Nanobody design against a nuclear transport factor 2 family protein

The target is a nuclear transport factor 2 family protein from Bacillales.

Target sequence: MENITDSFHWSIIGKKSIQGKEKFVENLKQMKNSKVTELNIRNIITHGNTGSVNGTIILGNKKSYAFCDVYNFTSASKKSKIKELTSYVIEIS

Starting nanobody, numbered sequentially along the chain: QVQLQESGGGLVQPGGSLRLSCAASGSISAFALMGWYRQPPGKQREWVATIFGQDNTYYADSVKGRFAISRDNAKNTVYLQMNDLKPEDTAVYYCNATVAMFVSWGQGTQVTVSS

Co-folded model of the target and the binder:
Amino acid sequence: MENITDSFHWSIIGKKSIQGKEKFVENLKQMKNSKVTELNIRNIITHGNTGSVNGTIILGNKKSYAFCDVYNFTSASKKSKIKELTSYVIEIS
Amino acid sequence: QVQLQESGGGLVQPGGSLRLSCAASGSISAFALMGWYRQPPGKQREWVATIFGQDNTYYADSVKGRFAISRDNAKNTVYLQMNDLKPEDTAVYYCNATVAMFVSWGQGTQVTVSS
């Protein structure tokens, strides 16, 4: 079975949601420079088909953010691709 | 601290191959959305390929079948293998990394396909 998942959901909680491969690719084409000056990773956690990364990001304008990305492969099939990315982003300064 | 540095560009004849490298500081390549983009002379930057997670790869139609994105997490490096190169592939190639919603870019490496 080679059926490629026709959906991917990227939710940036409280901000926006990108649903499906077409919208995901569209987002990739329009990516902008966030002027990241520092990315500090605290934890990388994996278990089964789930992963999570958290840490802090500092931008060129000195604003800083705490973040947590959660990755899920969600499906009844072992051959499923990544289904969801959930991003929690909180400005801390 | 994340920094991205591209290398491997150069002058190549049509039909030739090049492999670009994007070295990232830190352990970012395993979990970030990692991508290759290019800016042809006089044109806007355009998407080329993205790798996400272990094996999720995506390609622009213009390069599908000729280019392959991959990574080596031990070296925190992403690669773009470019085969069957054509004059229209001439561009400055940039890698980027996306964590949460924030995108960091490298400085670029020049690829010139010319006889």
């Amino acid at each position: 079975m080679e059926n490629i998942t026709d959906s991917f959901h990227w939710s940036i909680i409280g901000k926006k949601s990108i649903q499906g491969k077409e919208k995901f690719v569209e987002n990739l084409k329009q990516m902008k420079n966030s002027k990241v000056t520092e990315l500090n990773i605290r934890n990388i956690i994996t278990h089964g088909n789930t992963g999570s990364v958290n840490g802090t990001i500092i931008l060129g304008n000195k604003k800083s953010y705490a973040f947590c990305d959660v990755y899920n492969f969600t499906s009844a099939s072992k051959k499923s691709k990544i289904k969801e990315l959930t991003s929690y982003v909180i400005e801390i300064s | 601290q994340v920094q991205l540095q591209e290398s491997g560009g150069g002058l190549v004849q049509p039909g030739g191959s090049l492999r670009l490298s994007c070295a990232a500081s830190g352990s970012i390549s395993a979990f970030a959305l990692m991508g290759w983009y290019r800016q042809p002379p006089g044109k806007q930057r355009e998407w080329v390929a993205t790798i996400f997670g272990q094996d999720n790869t995506y390609y622009a139609d213009s390069v599908k079948g000729r280019f392959a994105i991959s990574r080596d997490n031990a070296k925190n490096t992403v690669y773009l293998q470019m085969n069957d190169l054509k004059p229209e592939d001439t561009a400055v190639y940039y890698c980027n990394a996306t964590v949460a919603m924030f995108v960091s870019w490298g400085q670029g490496t020049q690829v010139t396909v010319s006889s």

All structures and outcomes here are computed rather than measured, with each effect judged by comparing how predicted interfaces score.

1. Phe102Met and Ser104Thr, both in the binder's CDR3, give a large predicted loss against the starting design. Phe102 normally sits among target Ile57, Leu59, Tyr65 and Val89, while Ser104 only grazes target Val36. The candidate cannot be placed reliably on the target. Removing the ring from that hydrophobic cluster is the likelier cause, though the edits are not separated.

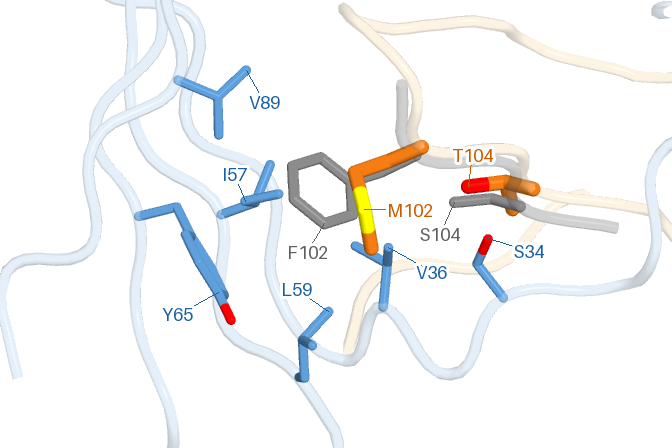
Phe102Met and Ser104Thr near target Val36, Ile57, Leu59 and Tyr65, with old side chains gray, new ones orange and target residues blue. Only one of the repeated predictions is pictured each time, with dashes for its possible hydrogen bonds; the discussion ignores those that don't recur across predictions.

2. With Phe31Asn and Tyr58Trp, the candidate is far inferior by the score. In CDR1, Phe31 lies against target Ile41, Ile44, Val53 and Tyr71, of which the small, polar Asn31 keeps only Ile44. In CDR2, Trp58 retains target Lys21 but loses Phe24. The nanobody also shifts, plausibly because both sites give up hydrophobic packing.

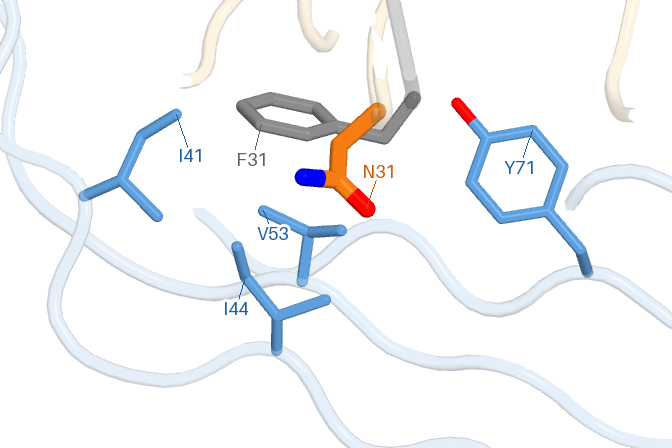
Phe31Asn beside target Ile41, Ile44, Val53 and Tyr71.

3. Leu33Val, Met101Leu, Phe102Leu and Ser104Tyr are predicted to weaken binding greatly. The original Leu33 touches target Trp10 and Phe24, and Met101 reaches target Ile12 and Lys15. No dependable pose emerges to show the new contacts. Positions 33, 101 and 102 all stay nonpolar, so their shape may matter, or the bulky Tyr104 may not fit.

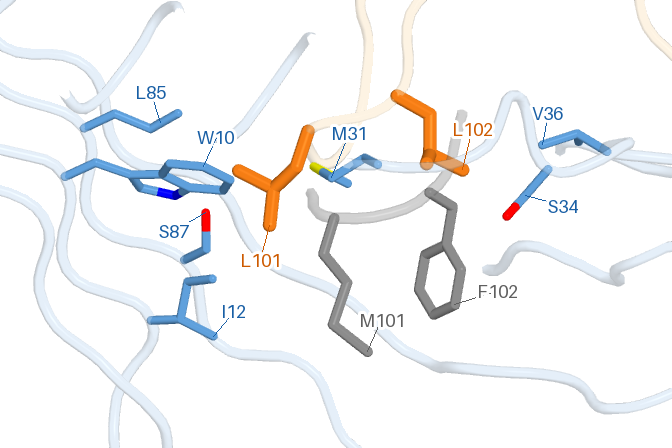
Met101Leu and Phe102Leu with target Trp10, Ile12, Met31 and Ser34.

4. Phe52Leu with Ala100Leu brings a large predicted loss. Before the edits, Phe52 contacts target Phe8, Tyr71, Ile82 and Leu85, and Ala100 rests on target Phe67 with its backbone hydrogen-bonded to target Asp69. The new binding mode is uncertain, but leucine may be too large where the binder's backbone approaches so closely.

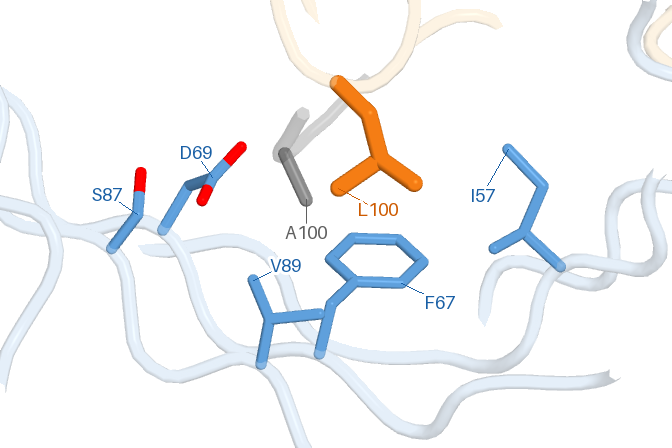
Ala100Leu near target Phe67, Asp69, Ser87 and Val89.

5. The candidate carrying Phe52Trp, Thr98Ser, Phe102Lys and Val103Thr is markedly inferior by the score. It has no trustworthy pose, so only the old contacts offer a guide. Lys102 would bring a charge into the hydrophobic site around target Ile57 and Leu59, and Thr103 a hydroxyl beside target Met31. Either could be costly, as could the larger ring at binder position 52.

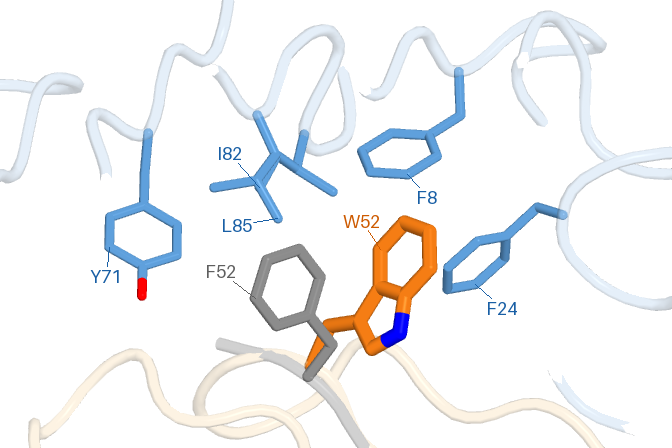
Phe52Trp laid onto the earlier design's pose, among target Phe8, Phe24, Tyr71, Ile82 and Leu85.

6. Phe52Arg, Met101Gln, Phe102His and Val103Tyr together produce a large predicted loss. Arg52 forms a salt bridge with target Asp6 but gives up packing against Tyr71 and Leu85. His102 holds only target Ile57, and Tyr103 loses the backbone hydrogen bonds to target Ser34. The new polar contacts apparently cannot repay what is lost.

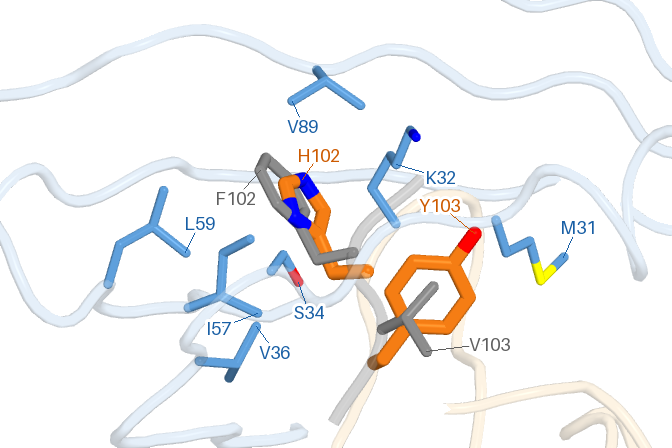
Phe102His and Val103Tyr beside target Met31, Ser34, Ile57 and Leu59.

7. Tyr58Phe and Ser104Leu are predicted to strengthen binding. Phe58 meets target Lys21 and Phe24 just as tyrosine does, so the hydroxyl looks dispensable. Leu104 settles against target Val36 and Leu39, a nonpolar patch that serine scarcely reaches. That packing is a plausible source of the gain, although neither edit is tested alone. Both carry forward in the best design so far.

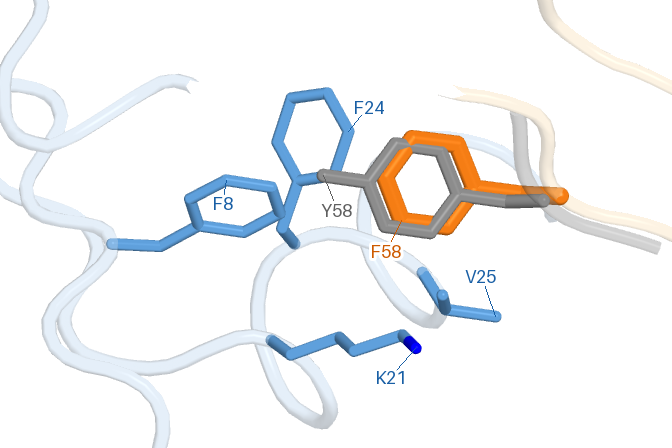
Tyr58Phe with target Phe8, Lys21, Phe24 and Val25.

8. Adding Ala32Leu, Phe58Ser, Ala100Pro and Phe102Met leaves the candidate far inferior by the score to the best design so far. Its placement is unresolved, and there are several suspects. The binder's rings at 58 and 102 both disappear, and proline removes the amide hydrogen and constrains the backbone where Ala100 bonds to target Asp69.

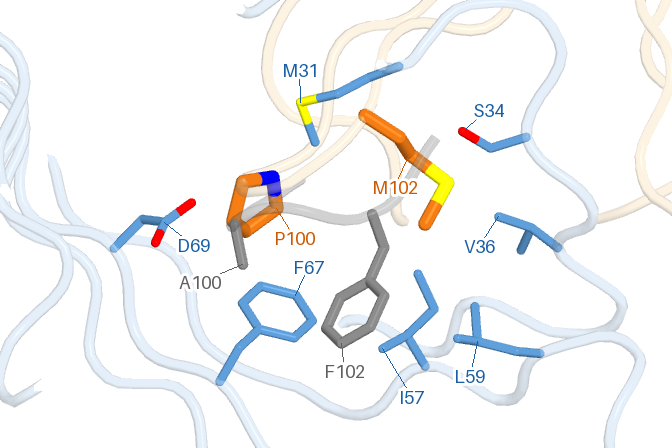
Phe102Met and Ala100Pro near target Ile57, Leu59, Phe67 and Asp69.

9. Asp55Gly, Ala100Ser, Val103Ala and Leu104Ser amount to a predicted loss. Ser100 adds a hydrogen bond to target Asp69, and Ala103 still contacts target Met31 and Ser34. However, Gly55 loses target Lys79, and Ser104 no longer covers target Val36 and Leu39. Uncovering that patch may outweigh the added bond.

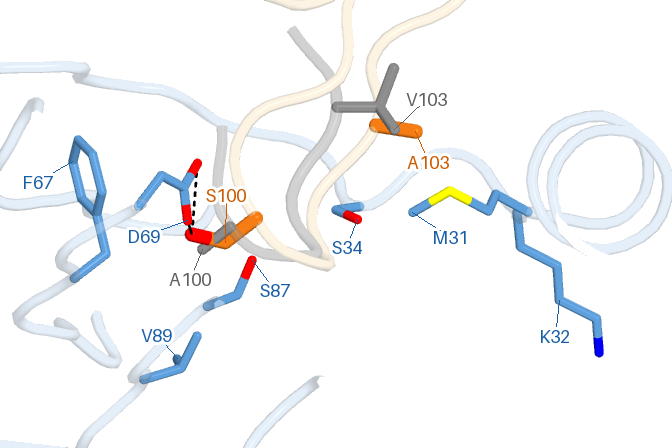
Ala100Ser and Val103Ala with target Met31, Ser34, Phe67 and Asp69.

10. Ser29Thr, Phe52Leu, Asn56Gln and Val99Phe yield a predicted gain. Where Val99 touches only target Phe67, Phe99 also spans Leu39 and Ile41, apparently filling hydrophobic space along the target's strands. Gln56 keeps target Lys81 and reaches far enough to hydrogen-bond to the Ile82 backbone. Leu52 trades target Tyr71 for Phe8, and Thr29 makes only glancing contact. All four edits are kept, and the tolerance of Leu52 here points toward Ala100Leu as the trouble in candidate 4.

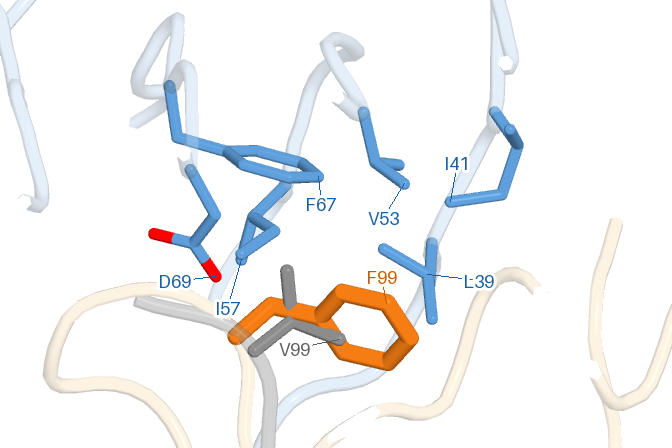
Val99Phe among target Leu39, Ile41, Val53 and Phe67.

11. With Leu33Ile and Val103Ala, the candidate is superior by the score. Ile33 preserves the contacts with target Trp10 and Phe24 and adds Leu85, suggesting that its branching suits this site. Ala103 lies against target Met31, while the backbone hydrogen bond that Val103 makes to target Ser34 is lost. Binder Phe31 also regains target Ile44. The pair joins the best design so far.

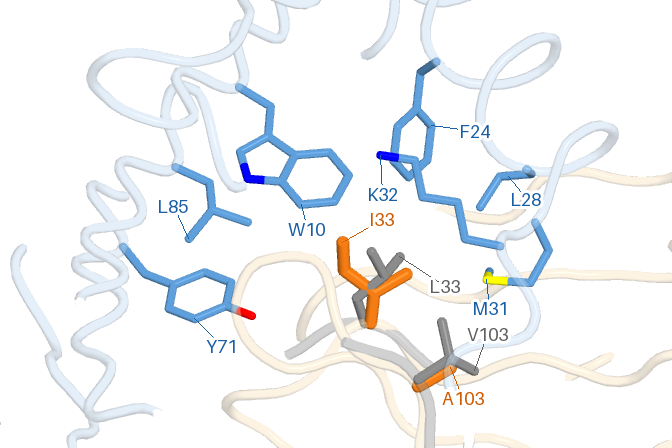
Leu33Ile and Val103Ala near target Trp10, Phe24, Met31 and Leu85.

12. Phe31His, Leu52Phe, Gln56Ser and Phe102Tyr leave predicted binding essentially unchanged. Unlike the earlier asparagine, His31 maintains packing with target Ile44, Val53 and Tyr71, and it hydrogen-bonds to Tyr71, so a ring may be what this site needs. Phe52 contacts target Phe8, Phe73 and Leu85, and Ser56 bonds to target Lys83, but Tyr102 loses target Tyr65 and Val89. The changes seem to balance, and none is adopted.

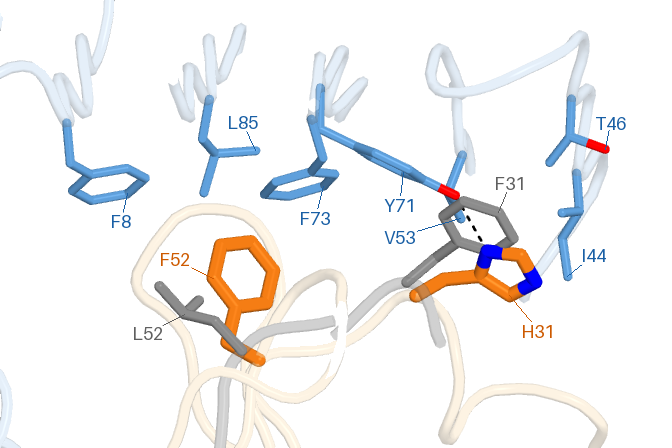
Phe31His and Leu52Phe with target Phe8, Ile44, Val53, Tyr71 and Phe73.

13. Thr98Ser with Phe102Tyr is about level by the score with the best design so far. Binder residue 98 is marginal to the interface in either form. Tyr102 stays on target Ile57 and Leu59 while releasing Tyr65 and Val89, which suggests that a six-membered ring preserves the essential packing. The edits are not carried forward.

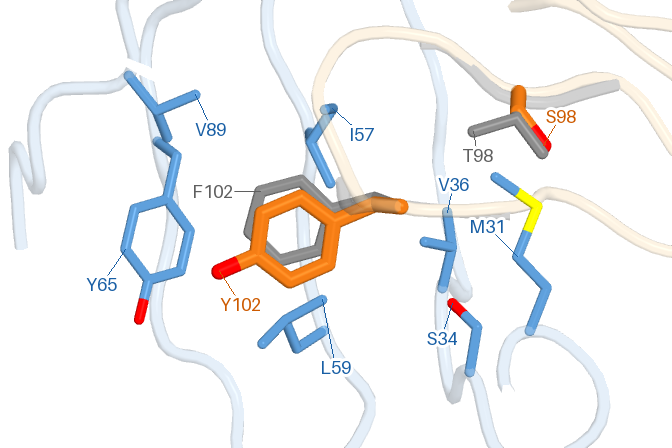
Phe102Tyr and Thr98Ser beside target Met31, Ile57, Leu59, Tyr65 and Val89.

14. Ser27Arg, Ala32Leu, Thr98Ser and Ala100Arg are predicted to weaken binding sharply. Arg100 reaches target Ile12, Ser87 and Val89, but it loses the backbone bond to Asp69 and puts its positive charge near target Lys15. In CDR1, Leu32 meets target Tyr71 and Ile82, while binder Ala30 takes over target Ile44 and Val53 from Phe31. Both charge repulsion and a displaced ring could contribute.

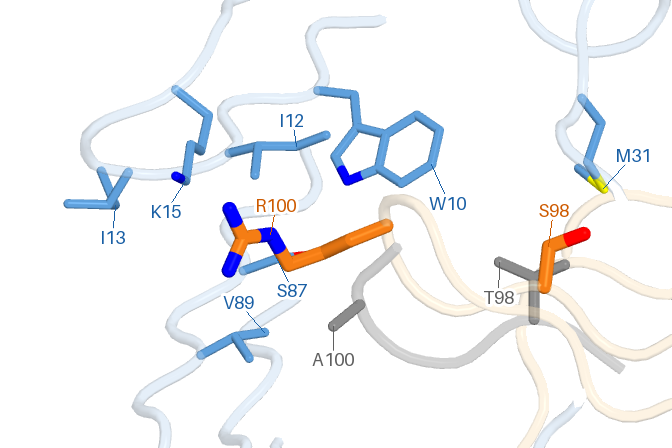
Ala100Arg and Thr98Ser near target Ile12, Lys15, Met31 and Val89.

15. The combination of Ile33Leu, Gln56Asp, Phe99Val and Leu104Ser gives a large predicted loss. Three of these undo accepted edits: Leu33 loses target Leu85, Val99 retreats to target Phe67 alone, and Ser104 only brushes target Val36 and Leu39. Asp56 gains a salt bridge to target Lys81, which seems poor compensation for so much nonpolar contact.

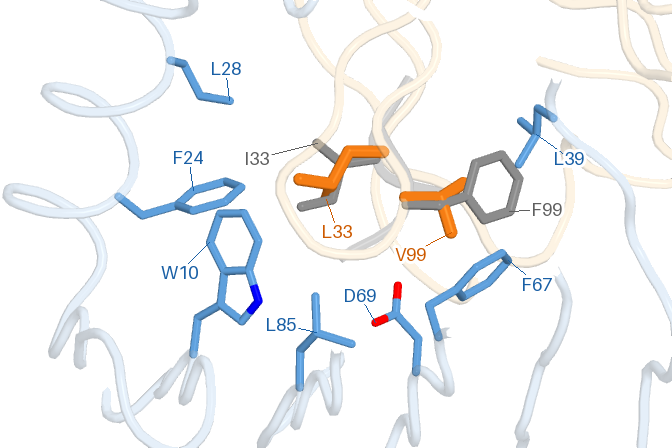
Phe99Val and Ile33Leu with target Trp10, Phe24, Leu39, Phe67 and Leu85.

16. Ser27Glu and Leu104Asp make the candidate far inferior by the score. Ser27 is peripheral, just reaching target Ile44, whereas Leu104 covers target Val36 and Leu39. No reliable complex is predicted, but a carboxylate on that patch would have to shed water without a compensating charge, making Asp104 the stronger suspect.

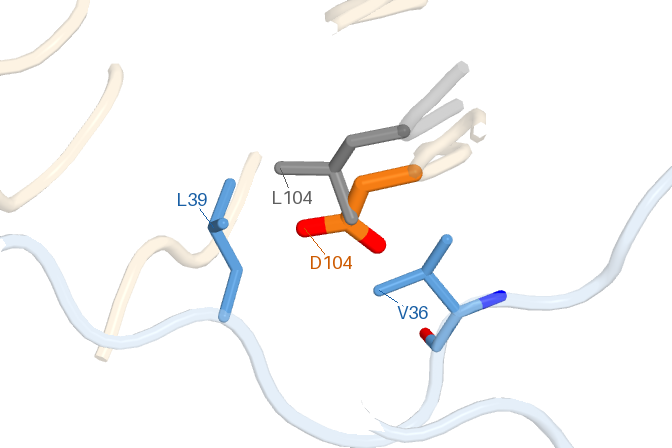
Leu104Asp beside target Val36 and Leu39.

17. For Gly53Leu with Ala103Val, the result is a predicted loss. Leu53 gains target Tyr71 and Phe73, but binder Phe31 loses that same Phe73 and binder Leu52 loses target Phe8, as though the added side chain competes with its neighbours. Val103 exchanges target Met31 for Lys32 and a backbone bond to Ser34. The contacts do not settle which edit is responsible.

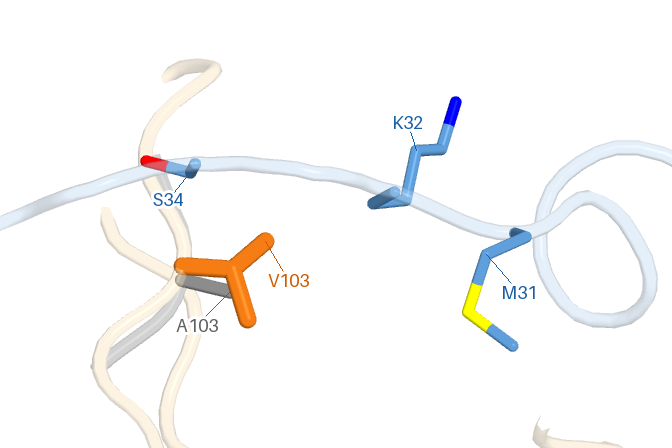
Ala103Val near target Met31, Lys32 and Ser34.

18. Thr50Gln and Phe102Val are predicted to weaken binding substantially. Gln50 keeps target Phe24 but loses Leu28. Val102 leaves the cluster of target Ile57, Leu59, Tyr65 and Val89 and touches only Ser34. The nanobody moves, breaking the backbone bond between binder Val2 and target Leu39, consistent with Phe102 serving as an anchor.

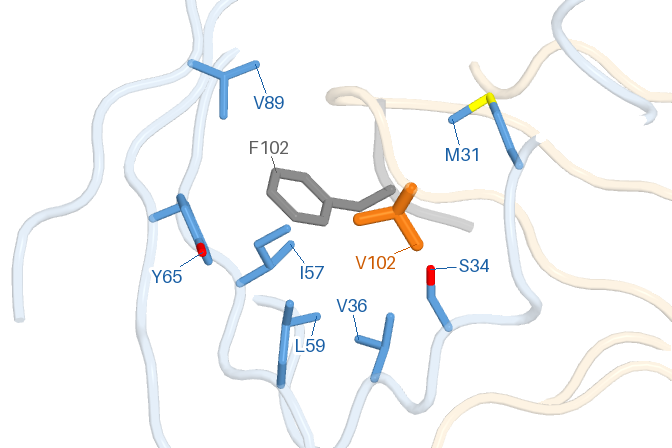
Phe102Val with target Ser34, Ile57, Leu59, Tyr65 and Val89.

19. Ala32Trp paired with Gly53Phe is greatly inferior by the score. The original small residues hardly contact the target. Trp32 now lies against target Thr46, Gly51, Tyr71 and Phe73, and Phe53 also meets Phe73. Meanwhile, binder Phe31 loses its packing on target Tyr71 and Phe73, and binder Ile33 loses target Leu85. The new rings appear to displace better-fitting contacts.

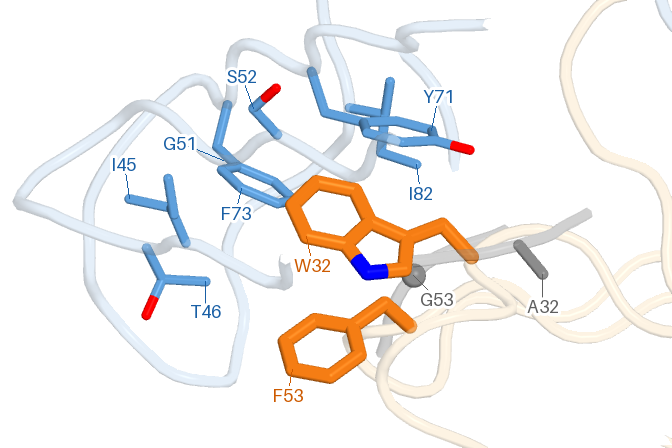
Ala32Trp and Gly53Phe beside target Thr46, Gly51, Tyr71 and Phe73.

The best design overall is candidate 11, which is far superior to the start by the score and has a confidently predicted interface. It carries Ser29Thr, Leu33Ile, Phe52Leu, Asn56Gln, Tyr58Phe, Val99Phe, Val103Ala and Ser104Leu.

Final sequence: QVQLQESGGGLVQPGGSLRLSCAASGSITAFAIMGWYRQPPGKQREWVATILGQDQTFYADSVKGRFAISRDNAKNTVYLQMNDLKPEDTAVYYCNATFAMFALWGQGTQVTVSS

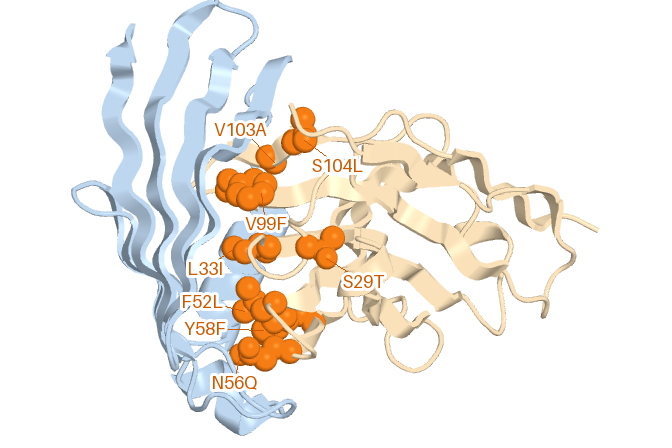
The whole final complex, with the target pale blue, the binder pale orange and side chains that differ from the start as orange spheres.

The predictions favor a broad hydrophobic interface built around well-placed rings. In the binder's CDR3, that means phenylalanine or tyrosine at 102 against target Ile57 and Leu59, phenylalanine at 99 against target Leu39, Ile41, Val53 and Phe67, and leucine at 104 over target Val36 and Leu39. Alanine suits position 100, whose backbone bonds to target Asp69, and position 103, beside target Met31.

In CDR1, they favor a ring at 31 facing target Ile44, Val53 and Tyr71, with isoleucine at 33 among target Trp10, Phe24 and Leu85. In CDR2, nonpolar Leu52 and Phe58 flank target Phe24, and Gln56 supplies a hydrogen bond to the backbone of target Ile82. Because the edits come in groups, these individual preferences remain inferences.

The predictions disfavor nonaromatic residues at binder positions 31 and 102, polar or charged ones at 104, long side chains or proline at 100, and bulk at 32 and 53, which seems to crowd Phe31. They also argue against buying a new salt bridge or hydrogen bond at the price of established hydrophobic packing.